The target is a protein from Pseudomonadota annotated as a regulator of cell morphogenesis and NO signaling. The site is a helical surface running from its S73 to E104, where nonpolar side chains such as I81, P84, M85, W90, M93 and M100 lie among charged and polar ones.

Target sequence: MHPLVTELIQKWQKIPDSNLIDHILVRYHEKHRLQLVQLIALSERVEVVHAKHPLCPTGLTQHLKCMEQDLISHMLKEENILFPMIRSGWKDMALATIRMMMYEHEQHNESLDTLLLLTHELSLPKDACQIWLKLYEGIQELYKDLVEHIALENSILFNY

The starting design is a 77-residue minibinder that meets this surface with its first and third helices: DDDDDEEVEKLAELIEEMADNIIKRNGGKNEEVIERKTAAMISLLRSGVDPQDVFLLFSLLENDEDLDFWFRYIRSR

Predicted starting complex, target first:
């Protein structure tokens, strides 16, 4: 586990689950919704403008749209079902649901791997325009945020 | 026993609250279907079905208005 993620988990380990849930909702769930809207728009522009460029991240827009659908569906289950159960003291009645959410986290990790594949490990060509730069910077930020998000949930909220 | 009955009723209240929030989030769309599925799930809970299974099924209502997945889940038990 990366040292900065370990330090993040240590920070939240001693804080009540309900407070961590509040943090996750604003810092990660709401931010991810905004991140994906912007990344999809930037990706559409890059794929159109640079369609013939040999390093064009072809297929990235469709992949980001799939990620958005999957992540929103996943977060809604947490927001509507799992987090209320945890806040109400019923985590021990949610273990099967937790296993399902952790399985979906493995799918999100695979989606992050596909992001790196499609973008050639976020290798920005020397002739990349500003939109291409913003796209890859935003993907790097989403990647970091989603890794932190999954780690907080798996290591603290879903730990029983 | 009496502790199990009290626990079941607290969980049923939580499930109804969750369903109301889902209906509100959907703008009232599919309210009757969600309420019928919710009532069936609470009935399963009161019949002694493991709450773990009931809450797993409830989480699947968000993503599938069709009962095919629910039947596959029951058959896998």
């Amino acid at each position: 586990m990366h040292p900065l993620v370990t330090e993040l988990i240590q920070k939240w380990q001693k804080i009540p689950d309900s407070n961590l849930i509040d943090h996750i909702l604003v810092r990660y769930h709401e931010k991810h919704r905004l991140q994906l809207v912007q990344l999809i728009a930037l990706s559409e522009r890059v794929e159109v403008v640079h369609a013939k460029h040999p390093l064009c991240p072809t297929g990235l827009t469709q992949h980001l749209k799939c990620m958005e659908q999957d992540l929103i569906s996943h977060m809604l289950k947490e927001e509507n079902i799992l987090f209320p159960m945890i806040r109400s003291g019923w985590k021990d009645m949610a273990l099967a649901t937790i296993r399902m959410m952790m399985y979906e986290h493995e799918q999100h990790n695979e989606s992050l791997d596909t992001l790196l594949l499609l973008t050639h490990e976020l290798s920005l060509p020397k002739d990349a325009c500003q939109i291409w730069l913003k796209l890859y910077e935003g993907i790097q930020e989403l990647y970091k945020d989603l890794v932190e998000h999954i780690a907080l949930e798996n290591s603290i909220l879903f730990n029983y | 026993d009496d502790d199990d009955d009290e626990e079941v009723e607290k969980l049923a209240e939580l499930i109804e609250e969750m369903a109301d929030n889902i209906i509100k989030r959907n703008g009232g769309k599919n309210e009757e279907v969600i309420e019928r599925k919710t009532a069936a799930m609470i009935s399963l809970l009161r019949s002694g079905v493991d709450p773990q299974d009931v809450f797993l099924l409830f989480s699947l209502l968000e993503n599938d208005e069709d009962l095919d997945f629910w039947f596959r889940y029951i058959r896998s038990r």

Each step makes one or more swaps in the template, the best design so far, and is compared with it. Nothing here is measured: the structures are models, and every effect on binding is a computational judgment of the predicted interface.

## Step 1: L56->K + L60->T

The binder's L56 rests on target A96 and M100, and its L60 also touches M100. Swapping both is predicted to diminish binding sharply. The model can no longer place the binder reliably. A charged lysine and a small polar threonine probably cover this nonpolar patch poorly, though their separate costs are unknown.

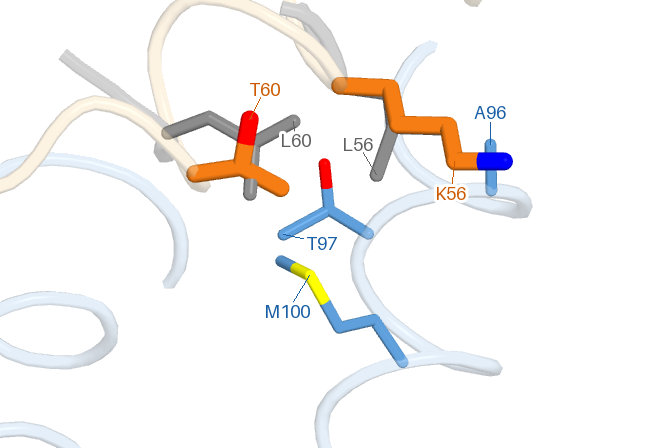
L56->K + L60->T near target A96, T97 and M100, with old side chains in gray, new ones in orange and target residues in blue. In every panel, a dashed line is a polar contact in that particular model; some don't hold up in repeat predictions, and the text doesn't count them.

## Step 2: M18->Q

M18, on the binder's first helix, lies against target I81 and P84. The glutamine version is far inferior by the score, and its docking is uncertain. Glutamine is close to methionine in length, so the likely trouble is a polar amide facing side chains that offer it no hydrogen bonds.

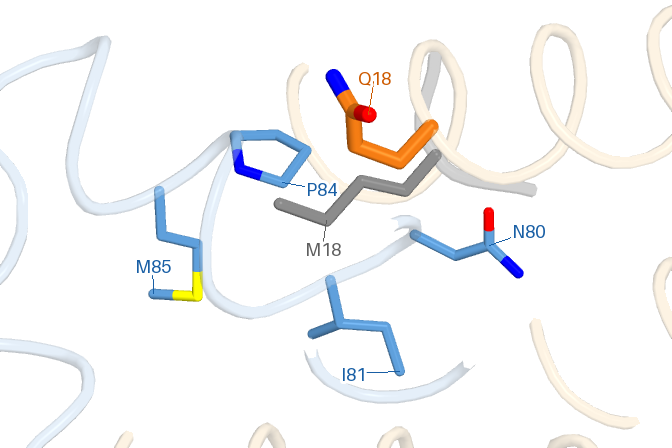
M18->Q beside target N80, I81, P84 and M85.

## Step 3: F55->H + E62->A

On the binder's third helix, F55 contacts target M85, while E62 has no steady partner on the target. The predicted effect is strongly negative, with no dependable binding mode. Replacing a greasy ring with a smaller, polar one is the natural suspect, but the alanine may contribute too.

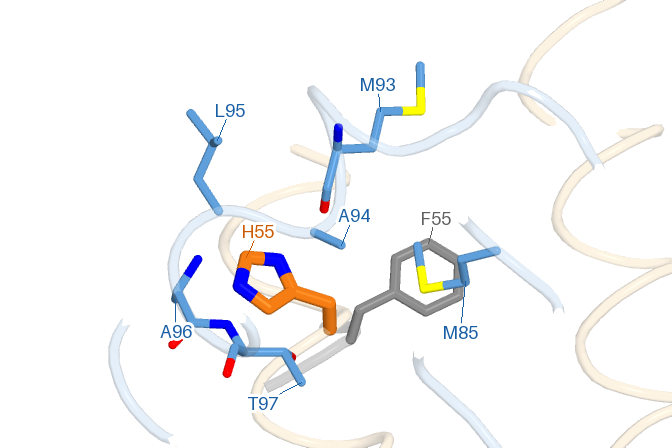
F55->H among target M85, M93, A96 and their neighbors.

## Step 4: E16->R + Q52->N

The binder's E16 makes no lasting target contact. Its Q52 hydrogen-bonds to the backbone of target D92 and A96 and leans on M93. This pair is predicted to boost binding greatly, and the design becomes the template.

N52 keeps those contacts and adds a hydrogen bond to the backbone of target L95. One carbon shorter, asparagine seems to hold its amide at a better distance. R16 stays off the interface, but it changes the binder's charge and may share the credit.

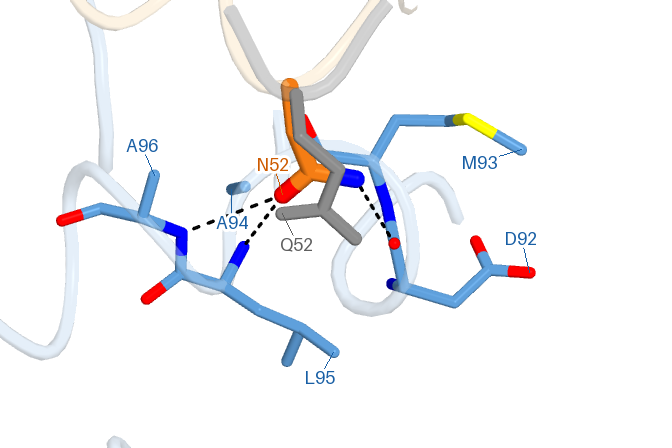
Q52->N beside the target stretch from D92 to A96.

## Step 5: F58->L

F58, on the binder's third helix, sits against target I81. Leucine here is superior by the score and is carried forward. It touches the same isoleucine, so the contacts do not explain the gain. Perhaps the smaller side chain fits more comfortably.

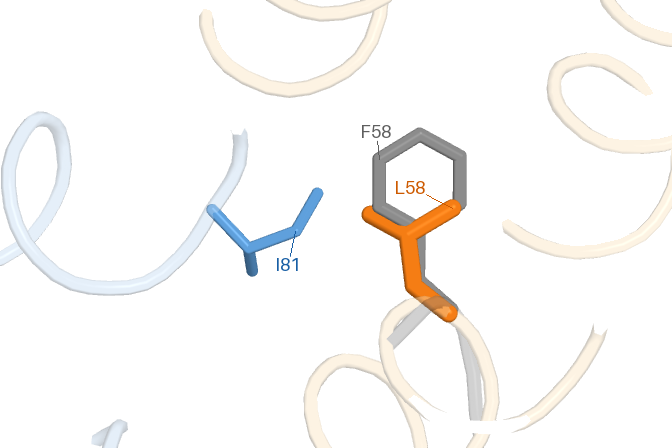
F58->L next to target I81.

## Step 6: L14->F

In the template, the binder's L14 touches target M85. The swap is predicted to destabilize the complex and is dropped.

The ring actually reaches more of the target, meeting P84, M85, S88 and W90, and binder F55 gains contact with target M93. However, binder R25 loses its salt bridge to target E79, along with its proximity to the like-charged R33. The larger ring may shift how the first helix sits in this design.

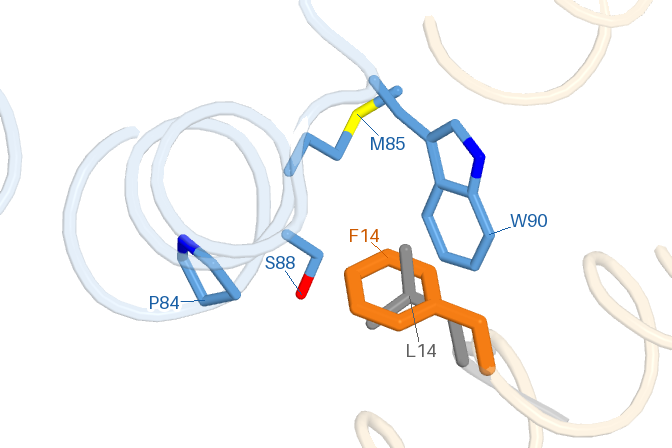
L14->F with target P84, M85, S88 and W90.

## Step 7: L11->V + L60->T

The binder's L11 nestles against target W90 and M93, and its L60 against M100. The predicted effect of changing both is large and negative.

V11 still reaches both partners, but T60 has no steady hold on the target. Binder E7 and K10 also slip off target W90, and binder L14 off M85. Shortening two leucines seems to loosen the packing broadly, and neither swap can be blamed alone.

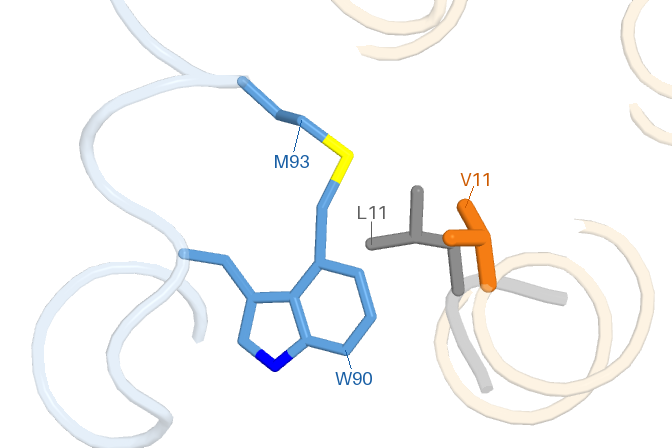
L11->V facing target W90 and M93.

## Step 8: N52->F

The binder's N52 hydrogen-bonds to the backbone of target D92, L95 and A96 and touches M93. Phenylalanine is predicted to diminish binding severely, leaving no trustworthy model of the complex. Its ring cannot make those bonds and may also be too bulky for the space.

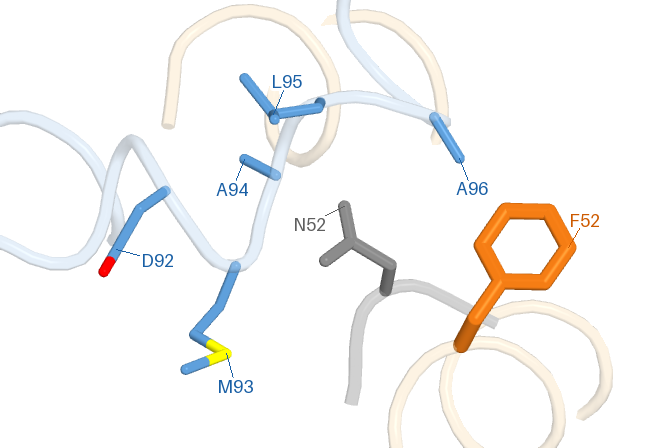
N52->F laid onto the earlier design's pose, near target D92 through A96.

## Step 9: L11->N

This swap changes only the binder leucine that contacts target W90 and M93. The result is far inferior by the score, and the binder's position becomes uncertain. Asparagine resembles leucine in shape, which suggests that these two target residues need a nonpolar partner.

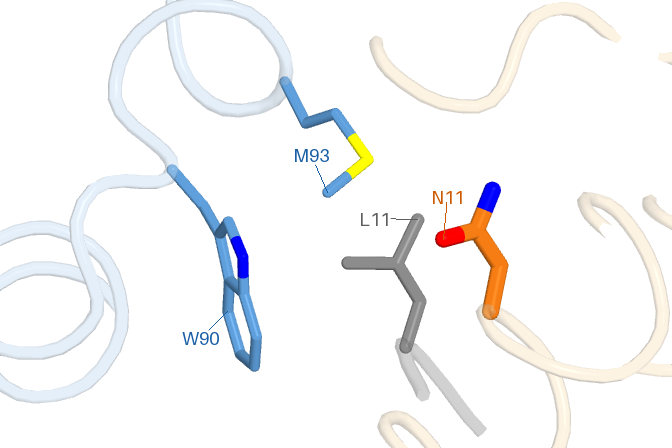
L11->N near target W90 and M93.

## Step 10: I22->Y

I22, late in the binder's first helix, rests against target N80. Tyrosine has a negative predicted effect. It still touches N80, but nearby binder R25 loses its salt bridge to target E79 and moves away from R33. The big ring may disturb this edge of the interface without gaining a new partner.

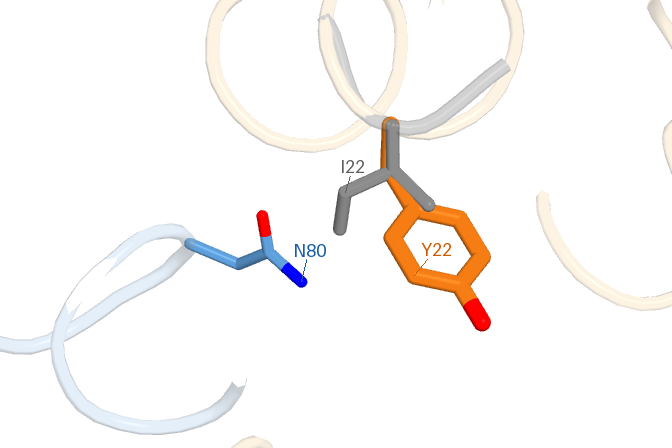
I22->Y alongside target N80.

## Step 11: A40->L

A40 belongs to the binder's second helix and has no regular contact with the target. The swap is about neutral by the score, so the template stays. Leucine does not engage the target either, which probably explains the indifference.

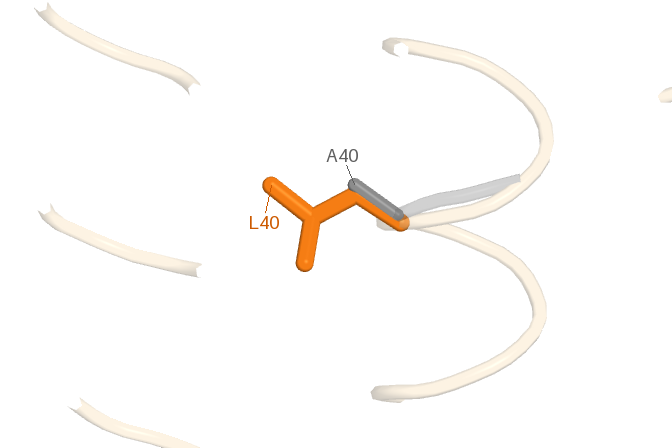
A40->L, with no target residue close enough to draw.

## Step 12: E7->W + R25->H

These positions lie at opposite ends of the binder's first helix. E7 touches target W90, while R25 forms a salt bridge with target E79, hydrogen-bonds to N80 and sits near R33. Together the swaps are predicted to destabilize the complex heavily.

No reliable arrangement emerges. Tryptophan might crowd target W90, and histidine lacks arginine's reach and dependable charge, so either could be responsible.

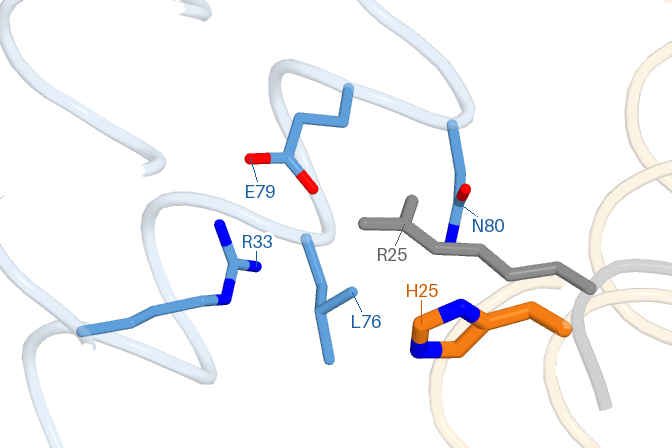
R25->H laid onto the earlier design's pose, with target R33, L76, E79 and N80.

## Step 13: N52->I

Here isoleucine replaces the binder asparagine that bonds to the backbone of target D92, L95 and A96. The predicted effect is strongly negative, and the model cannot settle on a placement. Isoleucine is much smaller than phenylalanine, so lost hydrogen bonding looks a better explanation than bulk alone.

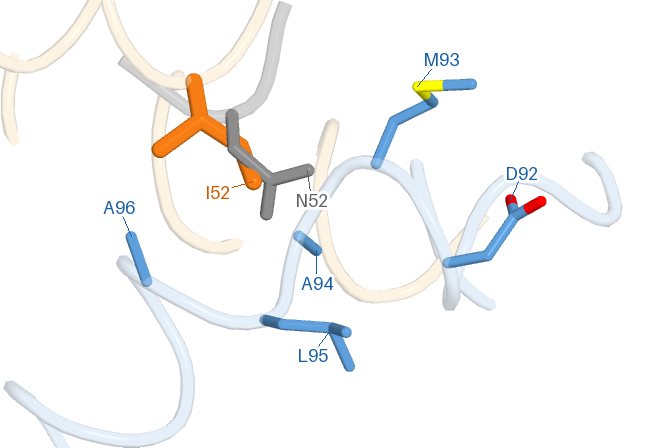
N52->I laid onto the earlier design's pose, beside target D92 through A96.

## Step 14: N52->M

Methionine takes the place of the same binder amide, beside target M93 and the surrounding backbone. It is far inferior by the score, again without a credible docking. Aromatic, branched and flexible nonpolar side chains all fare alike here, suggesting that this piece of target backbone needs a polar partner.

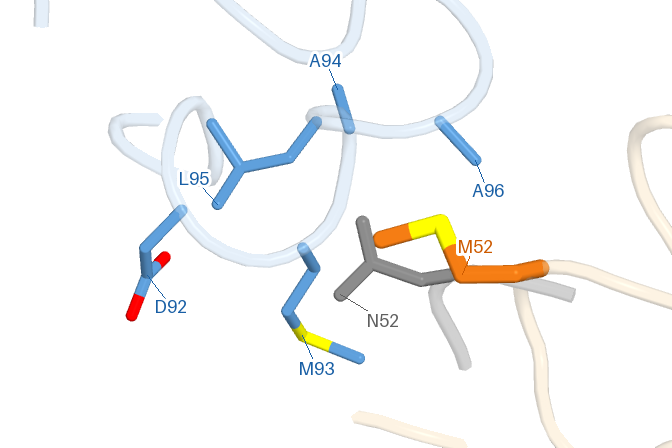
N52->M with target D92, M93, A94, L95 and A96.

## Step 15: L56->A + S59->N

The binder's L56 covers target A96 and M100 and has a backbone hydrogen bond with T97. Its S59 only grazes target K77, I81, T97 and M100. The pair is predicted to diminish binding greatly.

The modelled complex is too uncertain to read new contacts from. Alanine may leave a gap, and asparagine may crowd a spot where serine fits, but the two effects cannot be separated.

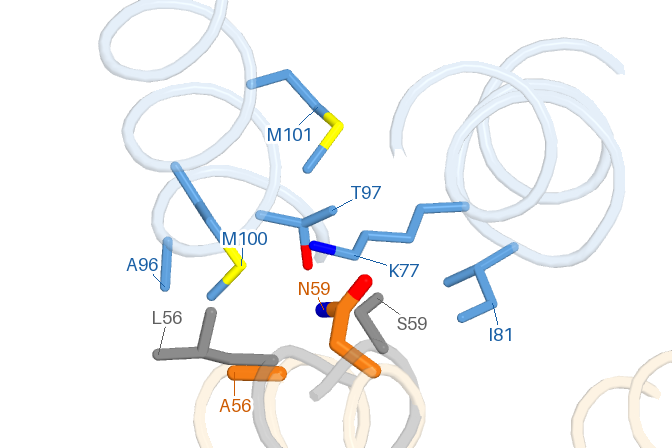
L56->A + S59->N amid target K77, I81, A96, T97, M100 and M101.

## Step 16: R25->S + L58->V

Binder R25 pairs with target E79 and N80, close to R33, and binder L58 contacts target I81. The swaps are predicted to destabilize the complex substantially.

S25 keeps a hydrogen bond to target N80 but loses the salt bridge, and V58 only brushes I81. Binder K10 and L14 also lose their hold on target W90 and M85, respectively. Both new side chains may simply be too short.

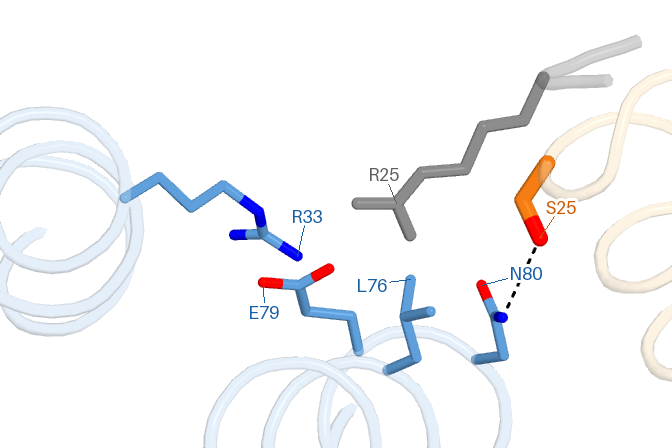
R25->S near target R33, L76, E79 and N80.

## Step 17: L14->F + M18->L

These binder positions are one helical turn apart, with L14 on target M85 and M18 on I81 and P84. The combination is predicted to boost binding and becomes the template.

F14 spans target P84, M85, S88 and W90, while L18 keeps the methionine's partners. Binder F55 picks up target M93, and binder E65 gains a salt bridge to target K77, though it also nears the like-charged E104. Binder R25 again parts from target E79 and R33, so that lost salt bridge cannot by itself explain step 6.

F14 alone was inferior on the same template, which suggests that leucine at 18 helps accommodate the ring. L18 is not tested alone, so the gain belongs to the pair.

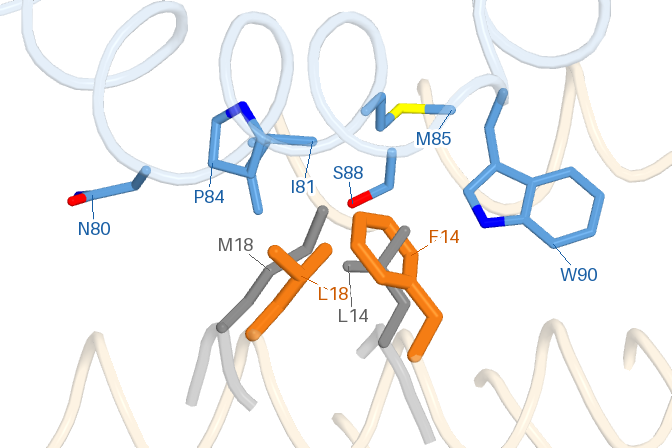
L14->F + M18->L against target N80, I81, P84, M85, S88 and W90.

## Step 18: V8->T + K10->R

The binder's V8 has no steady target contact, and its K10 just skims target W90. Predicted binding is essentially unchanged, and neither swap is kept. R10 lies more fully against the tryptophan, while T8 stays off the target. An extra contact at this rim seems to count for little.

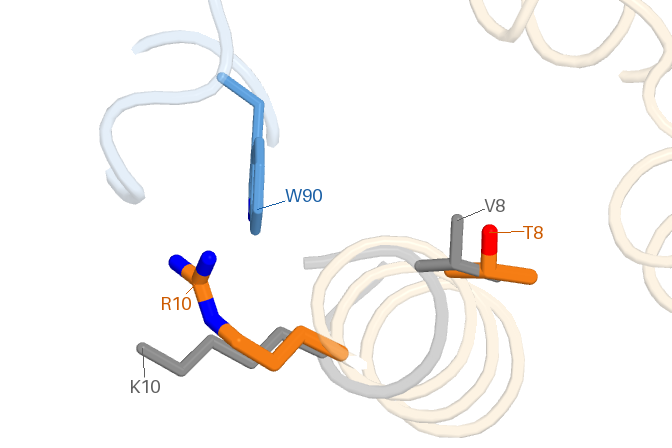
V8->T + K10->R, with target W90.

## Step 19: V8->T + N30->G

Neither V8 in the binder's first helix nor N30 in the following loop holds on to the target. The design is about level with the template by the score and is not adopted. The new residues make no steady target contacts either, consistent with little change at the interface.

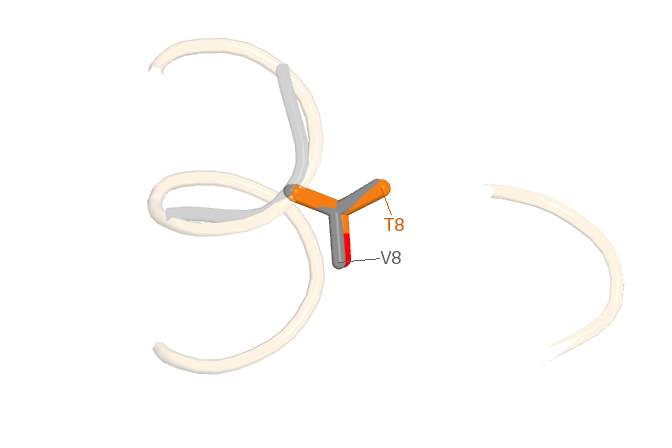
V8->T, with no target residue near enough to show.

## The resulting design

The best design comes from step 17 and carries L14->F + E16->R + M18->L + Q52->N + F58->L. It is far superior to the start by the score, and its interface is predicted with confidence.

Final sequence: DDDDDEEVEKLAEFIRELADNIIKRNGGKNEEVIERKTAAMISLLRSGVDPNDVFLLLSLLENDEDLDFWFRYIRSR

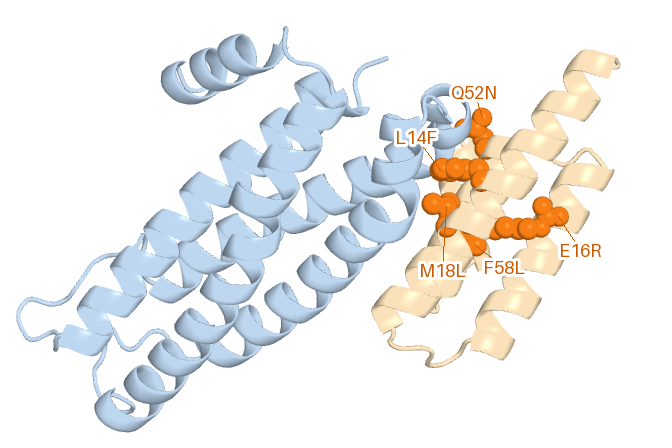
The whole final complex, with the target in pale blue, the binder in pale orange and side chains that differ from the start as orange spheres.

## What this target wants

The predictions favor a broad nonpolar face. On the binder's first helix, L11 meets target W90 and M93, and the F14 and L18 pair covers target I81, P84, M85 and W90. On the third, F55 meets target M85 and M93, L58 meets I81, and L56 and L60 cover the patch at M100. The binder's fourth helix adds F69, W70, Y73 and I74 around target A96, R99, M100, Y103 and E104, though no swap tests them.

Beside that face, the predictions favor a short amide at binder position 52, where asparagine bonds to the backbone of target D92, L95 and A96. At the edge, they favor keeping binder I22 and R25 against target N80, although the salt bridge to target E79 appears dispensable.

The clearest things to avoid are nonpolar side chains at binder position 52 and polar amides at 11 or 18. Shrinking or adding polarity at 55, 56 or 60 also looks risky, but that evidence comes only from paired swaps. Extra bulk needs care: tyrosine at 22 is predicted to diminish binding, and phenylalanine at 14 is favored only alongside leucine at 18.